# Nanobody design against a PqqD family protein

The target was a PqqD family protein from an Omnitrophica bacterium, possibly a single domain of it. The site combined a β-strand with a neighboring helical surface bearing both hydrophobic and acidic side chains. The binder was a nanobody (VHH), numbered here sequentially along its chain rather than by an antibody scheme. All structures and binding outcomes were computed, not measured.

Target sequence: MDLSQRYTIDKDKVTYRIIDNEAVILNLDNGYYYSLNEVGTRIWEAIDKQKDLSQILNFLKEEHQLPERQLKSDLMGLVKDLEKEELIGTYEPQQRLAGLHKITA

Starting nanobody: QVQLVESGGGSVQAGGSLRLSCAASGSTYSINTMAWFRQAPGKGREGVAVIQNGRIAYDAVKGRFTISQDNAKNTLYLQMNSLKPEDTAMYYCAAIASLLNPFNVDRPSFYNYWGQGTQVTVSS

The predicted pose of the binder on its target:
């Protein structure tokens, strides 16, 4: 997984609220609810601000005295789970779509 | 990277008791949810009881089954009292290892680690 990669939250499919520094997330397509603790919420907010994974990892390293490998593993694990639950998708800047793979949908 | 091993199943007469155990090993650091599911022949897996972040989050058999957890040993328990023939099923230990905590904790699809199961048979 490339640390320069960005993800986005499709606001037509996902809504959330932050209550006491913890996100509560609703998948509007299937009605499933989720929560994130404070650390997961800061990651979620950084994704919503379109930070790439290296920027997020640097933030985690500043807040925690854990090995970078463990922090990276935790970040990548959350991203994988968020993708699996269709709460985030890959960010594609508008300019990259000219004449590209956007033929089928 | 997480292994779950159940024990304590067996055969018992109605009204009896069993205690199931589930030992978790491996990279258990990120487990937020542990659960017991059961599956009777010809049926889907159904949630029995769930502990999420140290609290009971789901309990389908109120008053008869008690879920508990020993964090020092990474072990989940299910105390099963006043057993009935309809409790006959394969019982599975399951875990969610994620920073993402689903609220719909009785759905098997949210669990990324599963034990092999232990059979519980209750005769009349």
């Amino acid at each position: 997984m490339d640390l320069s990669q960005r993800y986005t939250i499709d606001k037509d499919k996902v809504t959330y609220r932050i209550i006491d520094n913890e996100a509560v997330i609703l998948n509007l397509d299937n009605g499933y609810y989720y929560s994130l603790n404070e650390v997961g919420t800061r990651i979620w907010e950084a994704i919503d601000k379109q930070k790439d994974l290296s920027q997020i990892l640097n933030f985690l390293k500043e807040e925690h005295q854990l090995p970078e490998r463990q922090l990276k593993s935790d970040l990548m694990g959350l991203v994988k789970d968020l993708e699996k639950e269709e709460l985030i998708g890959t960010y594609e800047p508008q300019q990259r779509l000219a004449g590209l793979h956007k033929i089928t949908a | 990277q997480v292994q779950l091993v159940e024990s304590g199943g067996g055969s018992v007469q109605a009204g009896g008791s069993l205690r199931l155990s589930c030992a978790a090993s491996g990279s258990t650091y990120s487990i937020n949810t542990m659960a017991w599911f059961r599956q009777a022949p010809g049926k889907g897996r159904e949630g029995v009881a769930v502990i999420q972040n140290g609290r009971i989050a789901y309990d389908a058999v109120k008053g008869r089954f008690t879920i508990s957890q020993d964090n020092a040993k990474n072990t989940l328990y299910l105390q099963m009292n006043s057993l009935k023939p309809e409790d006959t099923a394969m019982y599975y230990c399951a875990a969610i290892a994620s920073l993402l905590n689903p609220f719909n904790v009785d759905r098997p699809s949210f669990y990324n680690y599963w034990g092999q199961g232990t059979q519980v048979t209750v005769s009349s």

In the starting model, the binder's CDR3 loop paired its backbone with target Y33 and S35 and set L100 between the strand and a helix. From CDR1, binder Y29 reached target D74. Each design mutated the best binder so far, called the template, and was compared with it.

## CDR3 along the strand

The first design, L99R+N104H, probably bound less tightly than the template, going by the prediction. Binder R99 kept the leucine's contact with target L78 and added a salt bridge to D74. H104 lay against target Y32 but lacked the asparagine's hydrogen bond to the Y33 backbone. That loss may have outweighed the new charge pair, though neither mutation was tested alone.

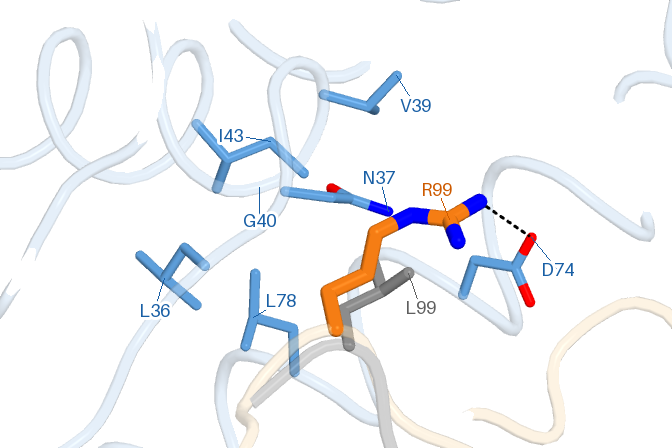
L99R near target D74 and L78, with the old side chain in gray, the new one in orange and target residues in blue. These views use one predicted model apiece and draw its polar contacts as dashes; the description keeps to bonds found in a majority of the models.

For N104V+R107L+F110E, predicted affinity fell sharply. The binder could not be placed reliably. Valine could not supply the side-chain hydrogen bond to target Y33, and glutamate replaced a ring that had rested on target Y32, Y34 and E85. Repulsion from E85 was one plausible cause.

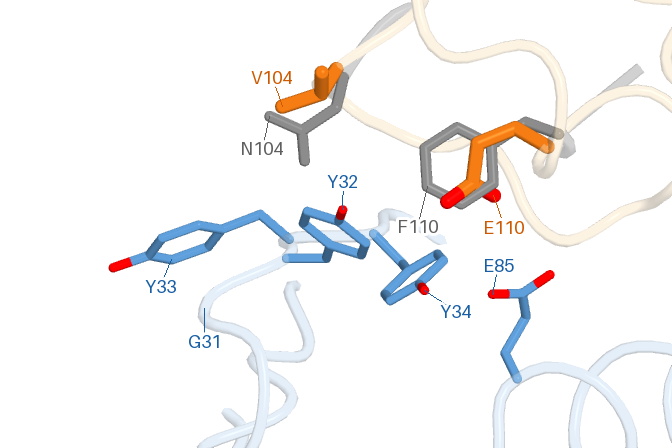
F110E and N104V beside target Y32, Y33, Y34 and E85.

The P102W variant's modelled affinity was lower than the template's. Tryptophan kept the proline's contact with target Y34, reached D81 and hydrogen-bonded to E85, but binder F110 lost its own contact with Y34. The bulky ring may have crowded its neighbor, and the loop may have missed proline's rigidity.

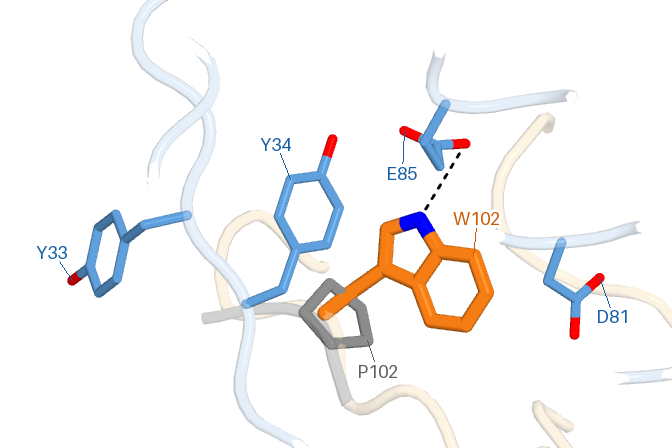
P102W with target Y34, D81 and E85.

F103Y+R107F had little expected effect on affinity, and the template was kept. Binder Y103 preserved the backbone hydrogen bond to target Y33 and the packing along Y33, Y34 and S35. F107 lay on target Y32 as the arginine had, suggesting that this contact did not need a charge.

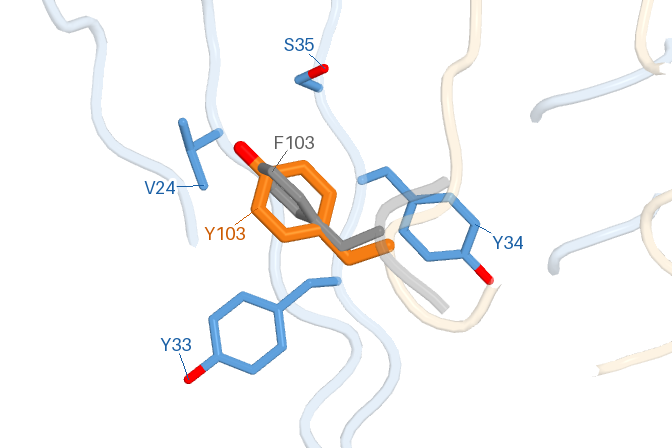
F103Y beside target V24, Y33, Y34 and S35.

I56P+F103M probably weakened the modelled binding. Binder position 56, in CDR2, had no lasting contact with the target before or after, and M103 kept the phenylalanine's strand contacts. Elsewhere, binder L99 gained contact with target D74, while F110 again left target Y34. These shifts did not reveal which mutation was responsible.

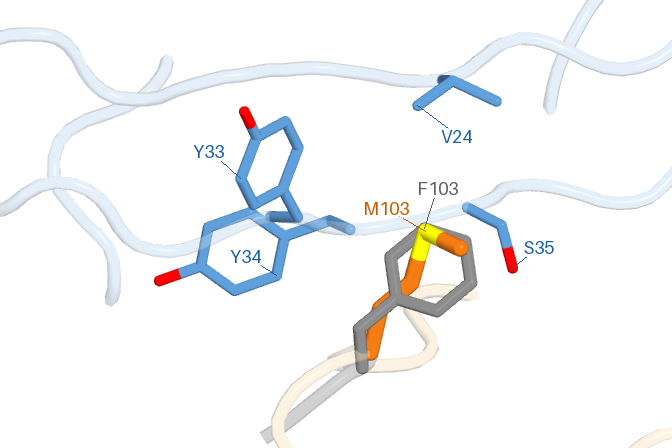
F103M beside target V24, Y33, Y34 and S35.

## CDR3 against the helix

With S98T+S109G, predicted affinity dropped far below the template's. No dependable binding arrangement emerged. Binder S98 had hydrogen-bonded to target D81, whereas S109 had only grazed target K84. Threonine retains a hydroxyl, but its extra methyl may have fitted poorly against the helix, and glycine may have loosened the loop.

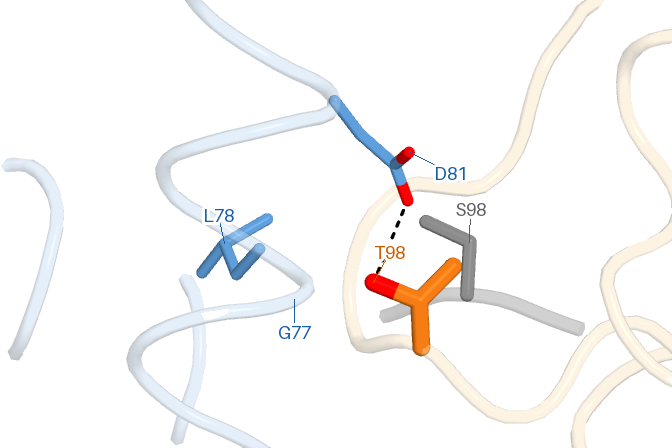
S98T near target G77, L78 and D81.

The Y29L+L100I+F103Y variant appeared to have much lower computed affinity. Its position on the target was uncertain. F103Y had been tolerated earlier, which pointed toward the other mutations. Leucine at binder position 29 could not hydrogen-bond to target D74. Isoleucine, branched nearer the backbone, may have fitted badly where binder L100 had nestled among target Y34, L36, D81, L82, E85 and L87.

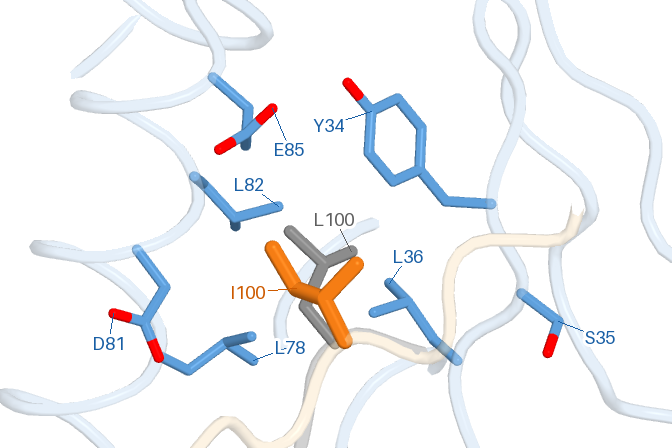
L100I among target Y34, L36, L78, D81, L82 and E85.

The predicted effect of Y29L+S98T+F110L on affinity was strongly detrimental. Again the complex could not be modelled with confidence. The mutations removed the hydroxyl that met target D74, altered the side chain at D81 and took the aromatic ring away from Y32 and Y34. Y29L and S98T had each appeared in another steep decline, but never alone.

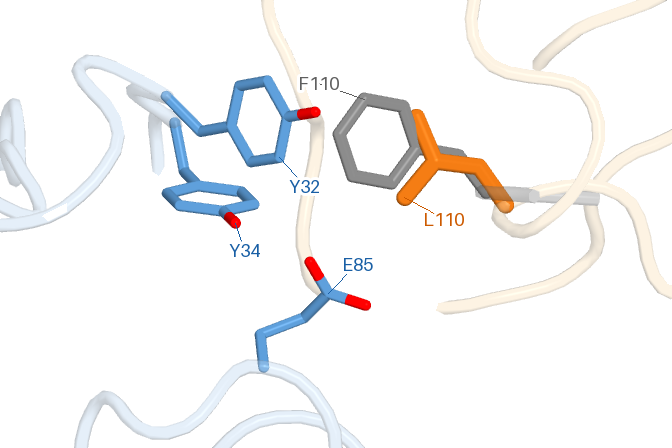
F110L beside target Y32, Y34 and E85.

S109D probably left binding about as tight as before in the model, so it was not adopted. Like the serine, binder D109 only brushed target K84. Its negative charge formed no salt bridge with that lysine.

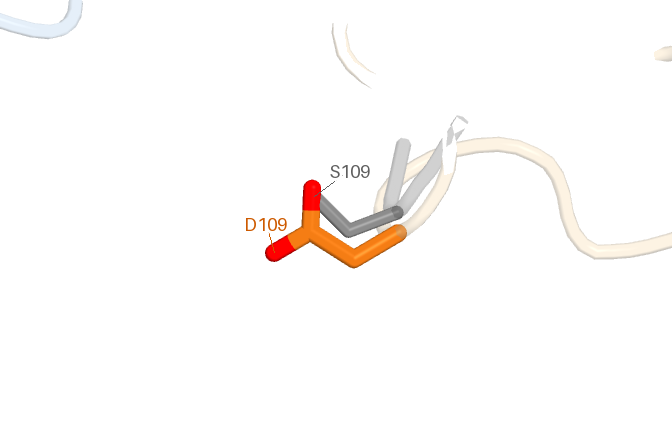
S109D, with no target residue close enough to be drawn.

## CDR1 and target D74

For Y29H+L99V+R107K, expected affinity fell. Binder V99 still touched target L78, and K107 still lay on target Y32. H29, shorter than tyrosine, lost the hydrogen bond to target D74 and found no stable replacement. This was the clearest change, although the other mutations may have contributed.

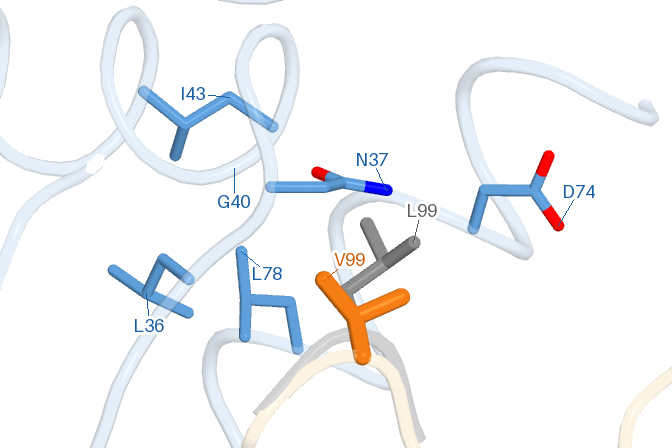
L99V near target L36, I43, D74 and L78.

The Y29R variant's predicted affinity was higher, and it became the template. Binder R29 replaced the tyrosine's hydrogen bond with a salt bridge to target D74 and also packed against Q70. As the only mutation, it earned the credit: a long, positively charged side chain apparently suited this acidic stretch of helix.

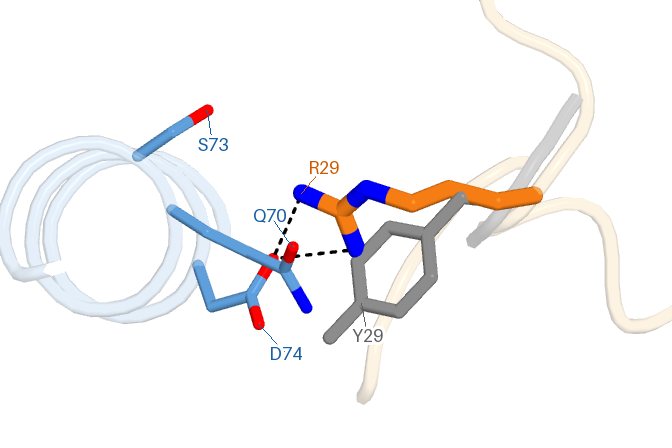
Y29R with target Q70, S73 and D74.

R29I+F103Y had a large detrimental effect on computed affinity. Isoleucine at binder position 29 gave up both target Q70 and D74, while Y103 kept the strand contacts. Binder S109 also lost a backbone hydrogen bond to target K84 that was present in the new template. Given the earlier tolerance of F103Y, the likelier cause was a short hydrophobic side chain with nothing to offer the aspartate.

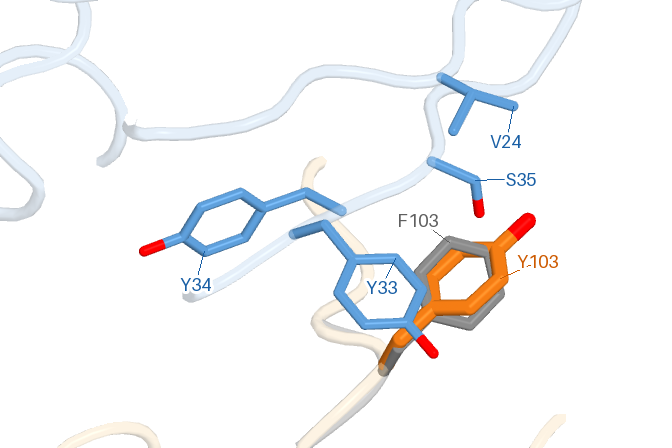
F103Y next to target V24, Y33, Y34 and S35.

## The strand pairing and its flanks

N101I+S109R probably tightened binding, according to the model, and both mutations were carried into the template. Binder I101 retained the backbone hydrogen bond to target S35. R109 kept the backbone bond to target K84 and added packing on Y32 and a salt bridge to E85, making it the more evident contributor. Meanwhile binder R107 left target Y32, and R29 lost Q70 and D74, so a design could improve even without that CDR1 salt bridge.

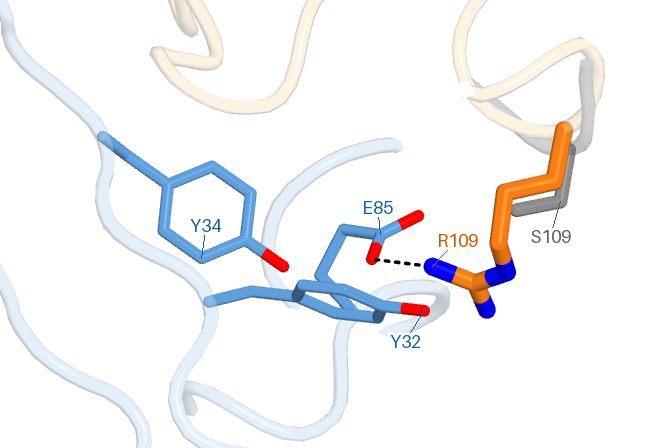
S109R beside target Y32, Y34 and E85.

For I101T+P102S, modelled affinity declined. Binder T101 still paired with the backbone of target S35, and S102 still touched Y34, but binder R109 no longer packed on target Y32. As with P102W, replacing the proline coincided with a lost contact further along CDR3, suggesting that it helped shape the loop. A contribution from I101T could not be excluded.

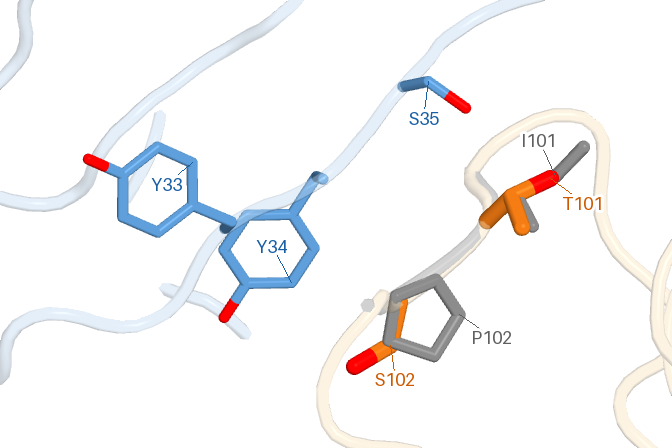
I101T and P102S along target Y33, Y34 and S35.

The S98Y+L100N+N104I variant's expected affinity was far lower than the template's. The prediction gave no trustworthy placement. A bulky ring replaced the small serine at target D81, a polar amide replaced the leucine beside target L36, L82 and L87, and isoleucine removed the side-chain hydrogen bond to Y33. Any of these could have disrupted the fit.

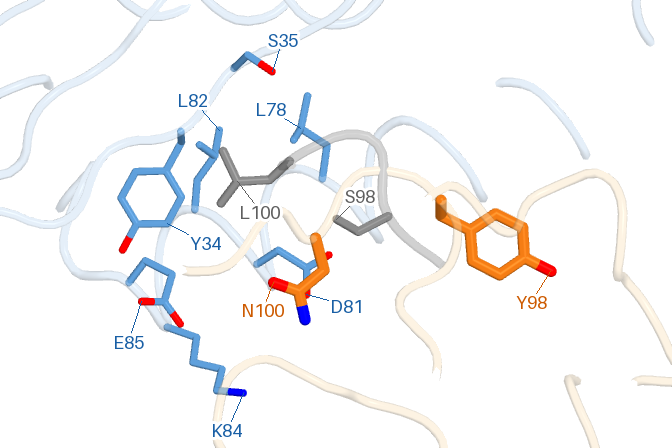
L100N and S98Y, laid onto the earlier design's pose, near target Y34, L78, D81, L82 and E85.

The predicted effect of R109G on affinity was detrimental. Glycine lost the packing on target Y32, the salt bridge to E85 and the backbone bond to K84, which it now merely skimmed. Binder R107 returned to target Y32 without making up the difference. This single mutation supported a real role for R109 in the model, although glycine's flexibility may have added to the cost.

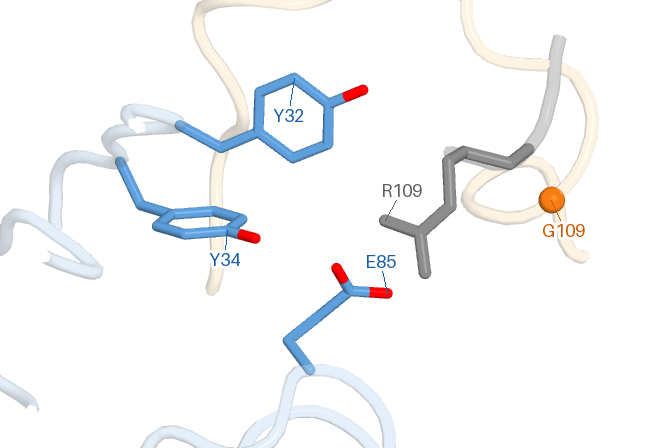
R109G near target Y32, Y34 and E85.

## The hydrophobic patch and its surroundings

L100T+N104L probably left the binder with far weaker affinity, as computed. No convincing complex was obtained. Threonine is smaller and more polar than the leucine that had covered the patch around target L36, L82 and L87. Leucine at binder position 104 could not donate the asparagine's hydrogen bond to target Y33. The two effects could not be separated.

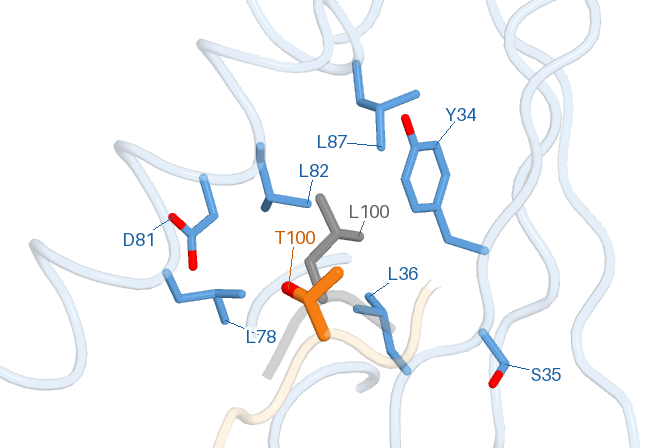
L100T among target Y34, L36, L78, D81, L82 and L87.

For S30R+N53L+F103M, predicted affinity rose, and this design became the template. Binder R30 formed a salt bridge to target D74, where the serine had made no lasting contact. Binder R29 regained target Q70 and D74, and L99 also touched D74. M103 kept its backbone bond and its packing on target Y33 and Y34 but left S35, and binder R109 lost its backbone bond to target K84.

Binder position 53, in CDR2, had no consistent target contact before or after. Since F103M had also appeared in a less favored design, the paired arginines at D74 were the most plausible source of the gain, though no variant isolated S30R.

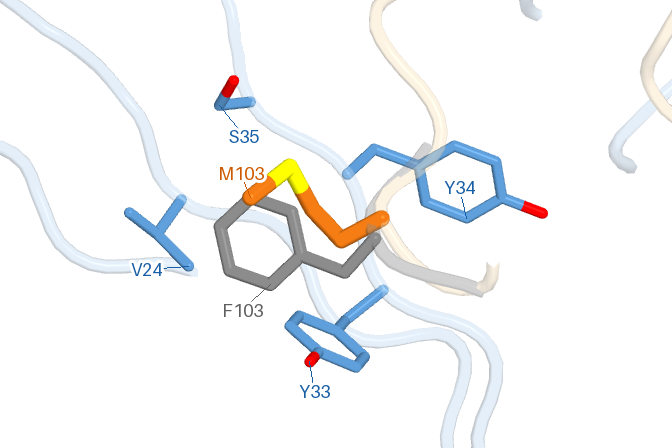
F103M alongside target V24, Y33, Y34 and S35.

The R29H+L100Y+F110M variant's computed affinity appeared far lower. The model could not settle on how it sat against the target. Histidine, mostly uncharged, was a poor substitute for the arginine at target D74. Tyrosine may have been too large for the space occupied by binder L100, and methionine removed the ring lying on target Y32 and Y34.

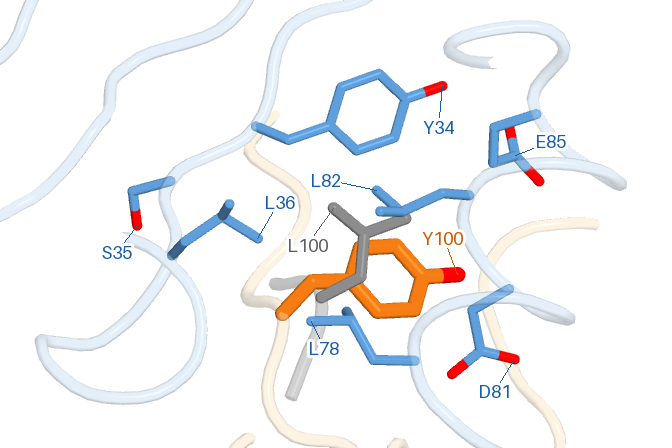
L100Y among target Y34, L36, L78, D81, L82 and E85.

## The interface as a whole

The best design overall carried Y29R+S30R+N53L+N101I+F103M+S109R. It was predicted to bind far more tightly than the starting nanobody, with a confidently modelled interface.

Final nanobody: QVQLVESGGGSVQAGGSLRLSCAASGSTRRINTMAWFRQAPGKGREGVAVIQLGRIAYDAVKGRFTISQDNAKNTLYLQMNSLKPEDTAMYYCAAIASLLIPMNVDRPRFYNYWGQGTQVTVSS

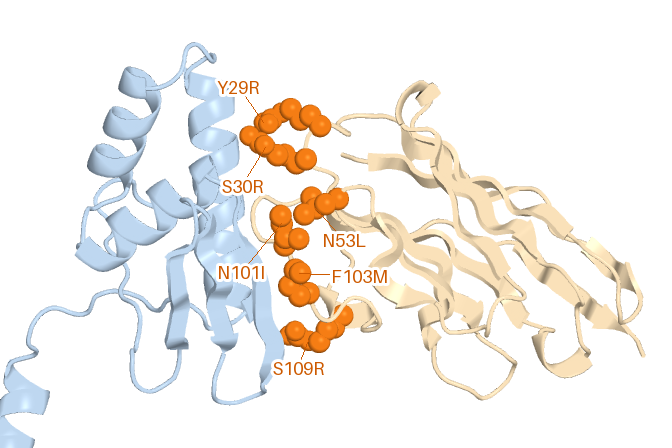
The final complex, with the target in pale blue, the binder in pale orange and side chains that differ from the start as orange spheres.

At the center of the site, the predictions favored leucine at binder position 100, between target Y34, L36, L82 and L87. Every design that replaced it fared far worse, though always with other mutations present. Along the strand, they favored backbone pairing from binder positions 101 and 103 to target S35 and Y33, with some freedom in the side chains: asparagine or isoleucine at 101, and phenylalanine, tyrosine or methionine at 103. The better designs also kept binder P102 on target Y34, N104 bonded to the Y33 backbone, S98 bonded to D81, L99 on L78, and F110 across Y32 and Y34.

Around this core, the predictions favored arginines facing the helix's acidic residues: binder positions 29 and, less certainly, 30 for target D74, and 109 for E85. Extra contacts were not enough in themselves, as the designs with L99R and P102W showed. The changes to avoid, on this computed evidence, were hydrophobic or histidine side chains at binder position 29, glycine at 109, replacement of the proline at 102 or the ring at 110, any change of shape or polarity at 100, and loss of the small hydrogen-bonding side chains of S98 and N104.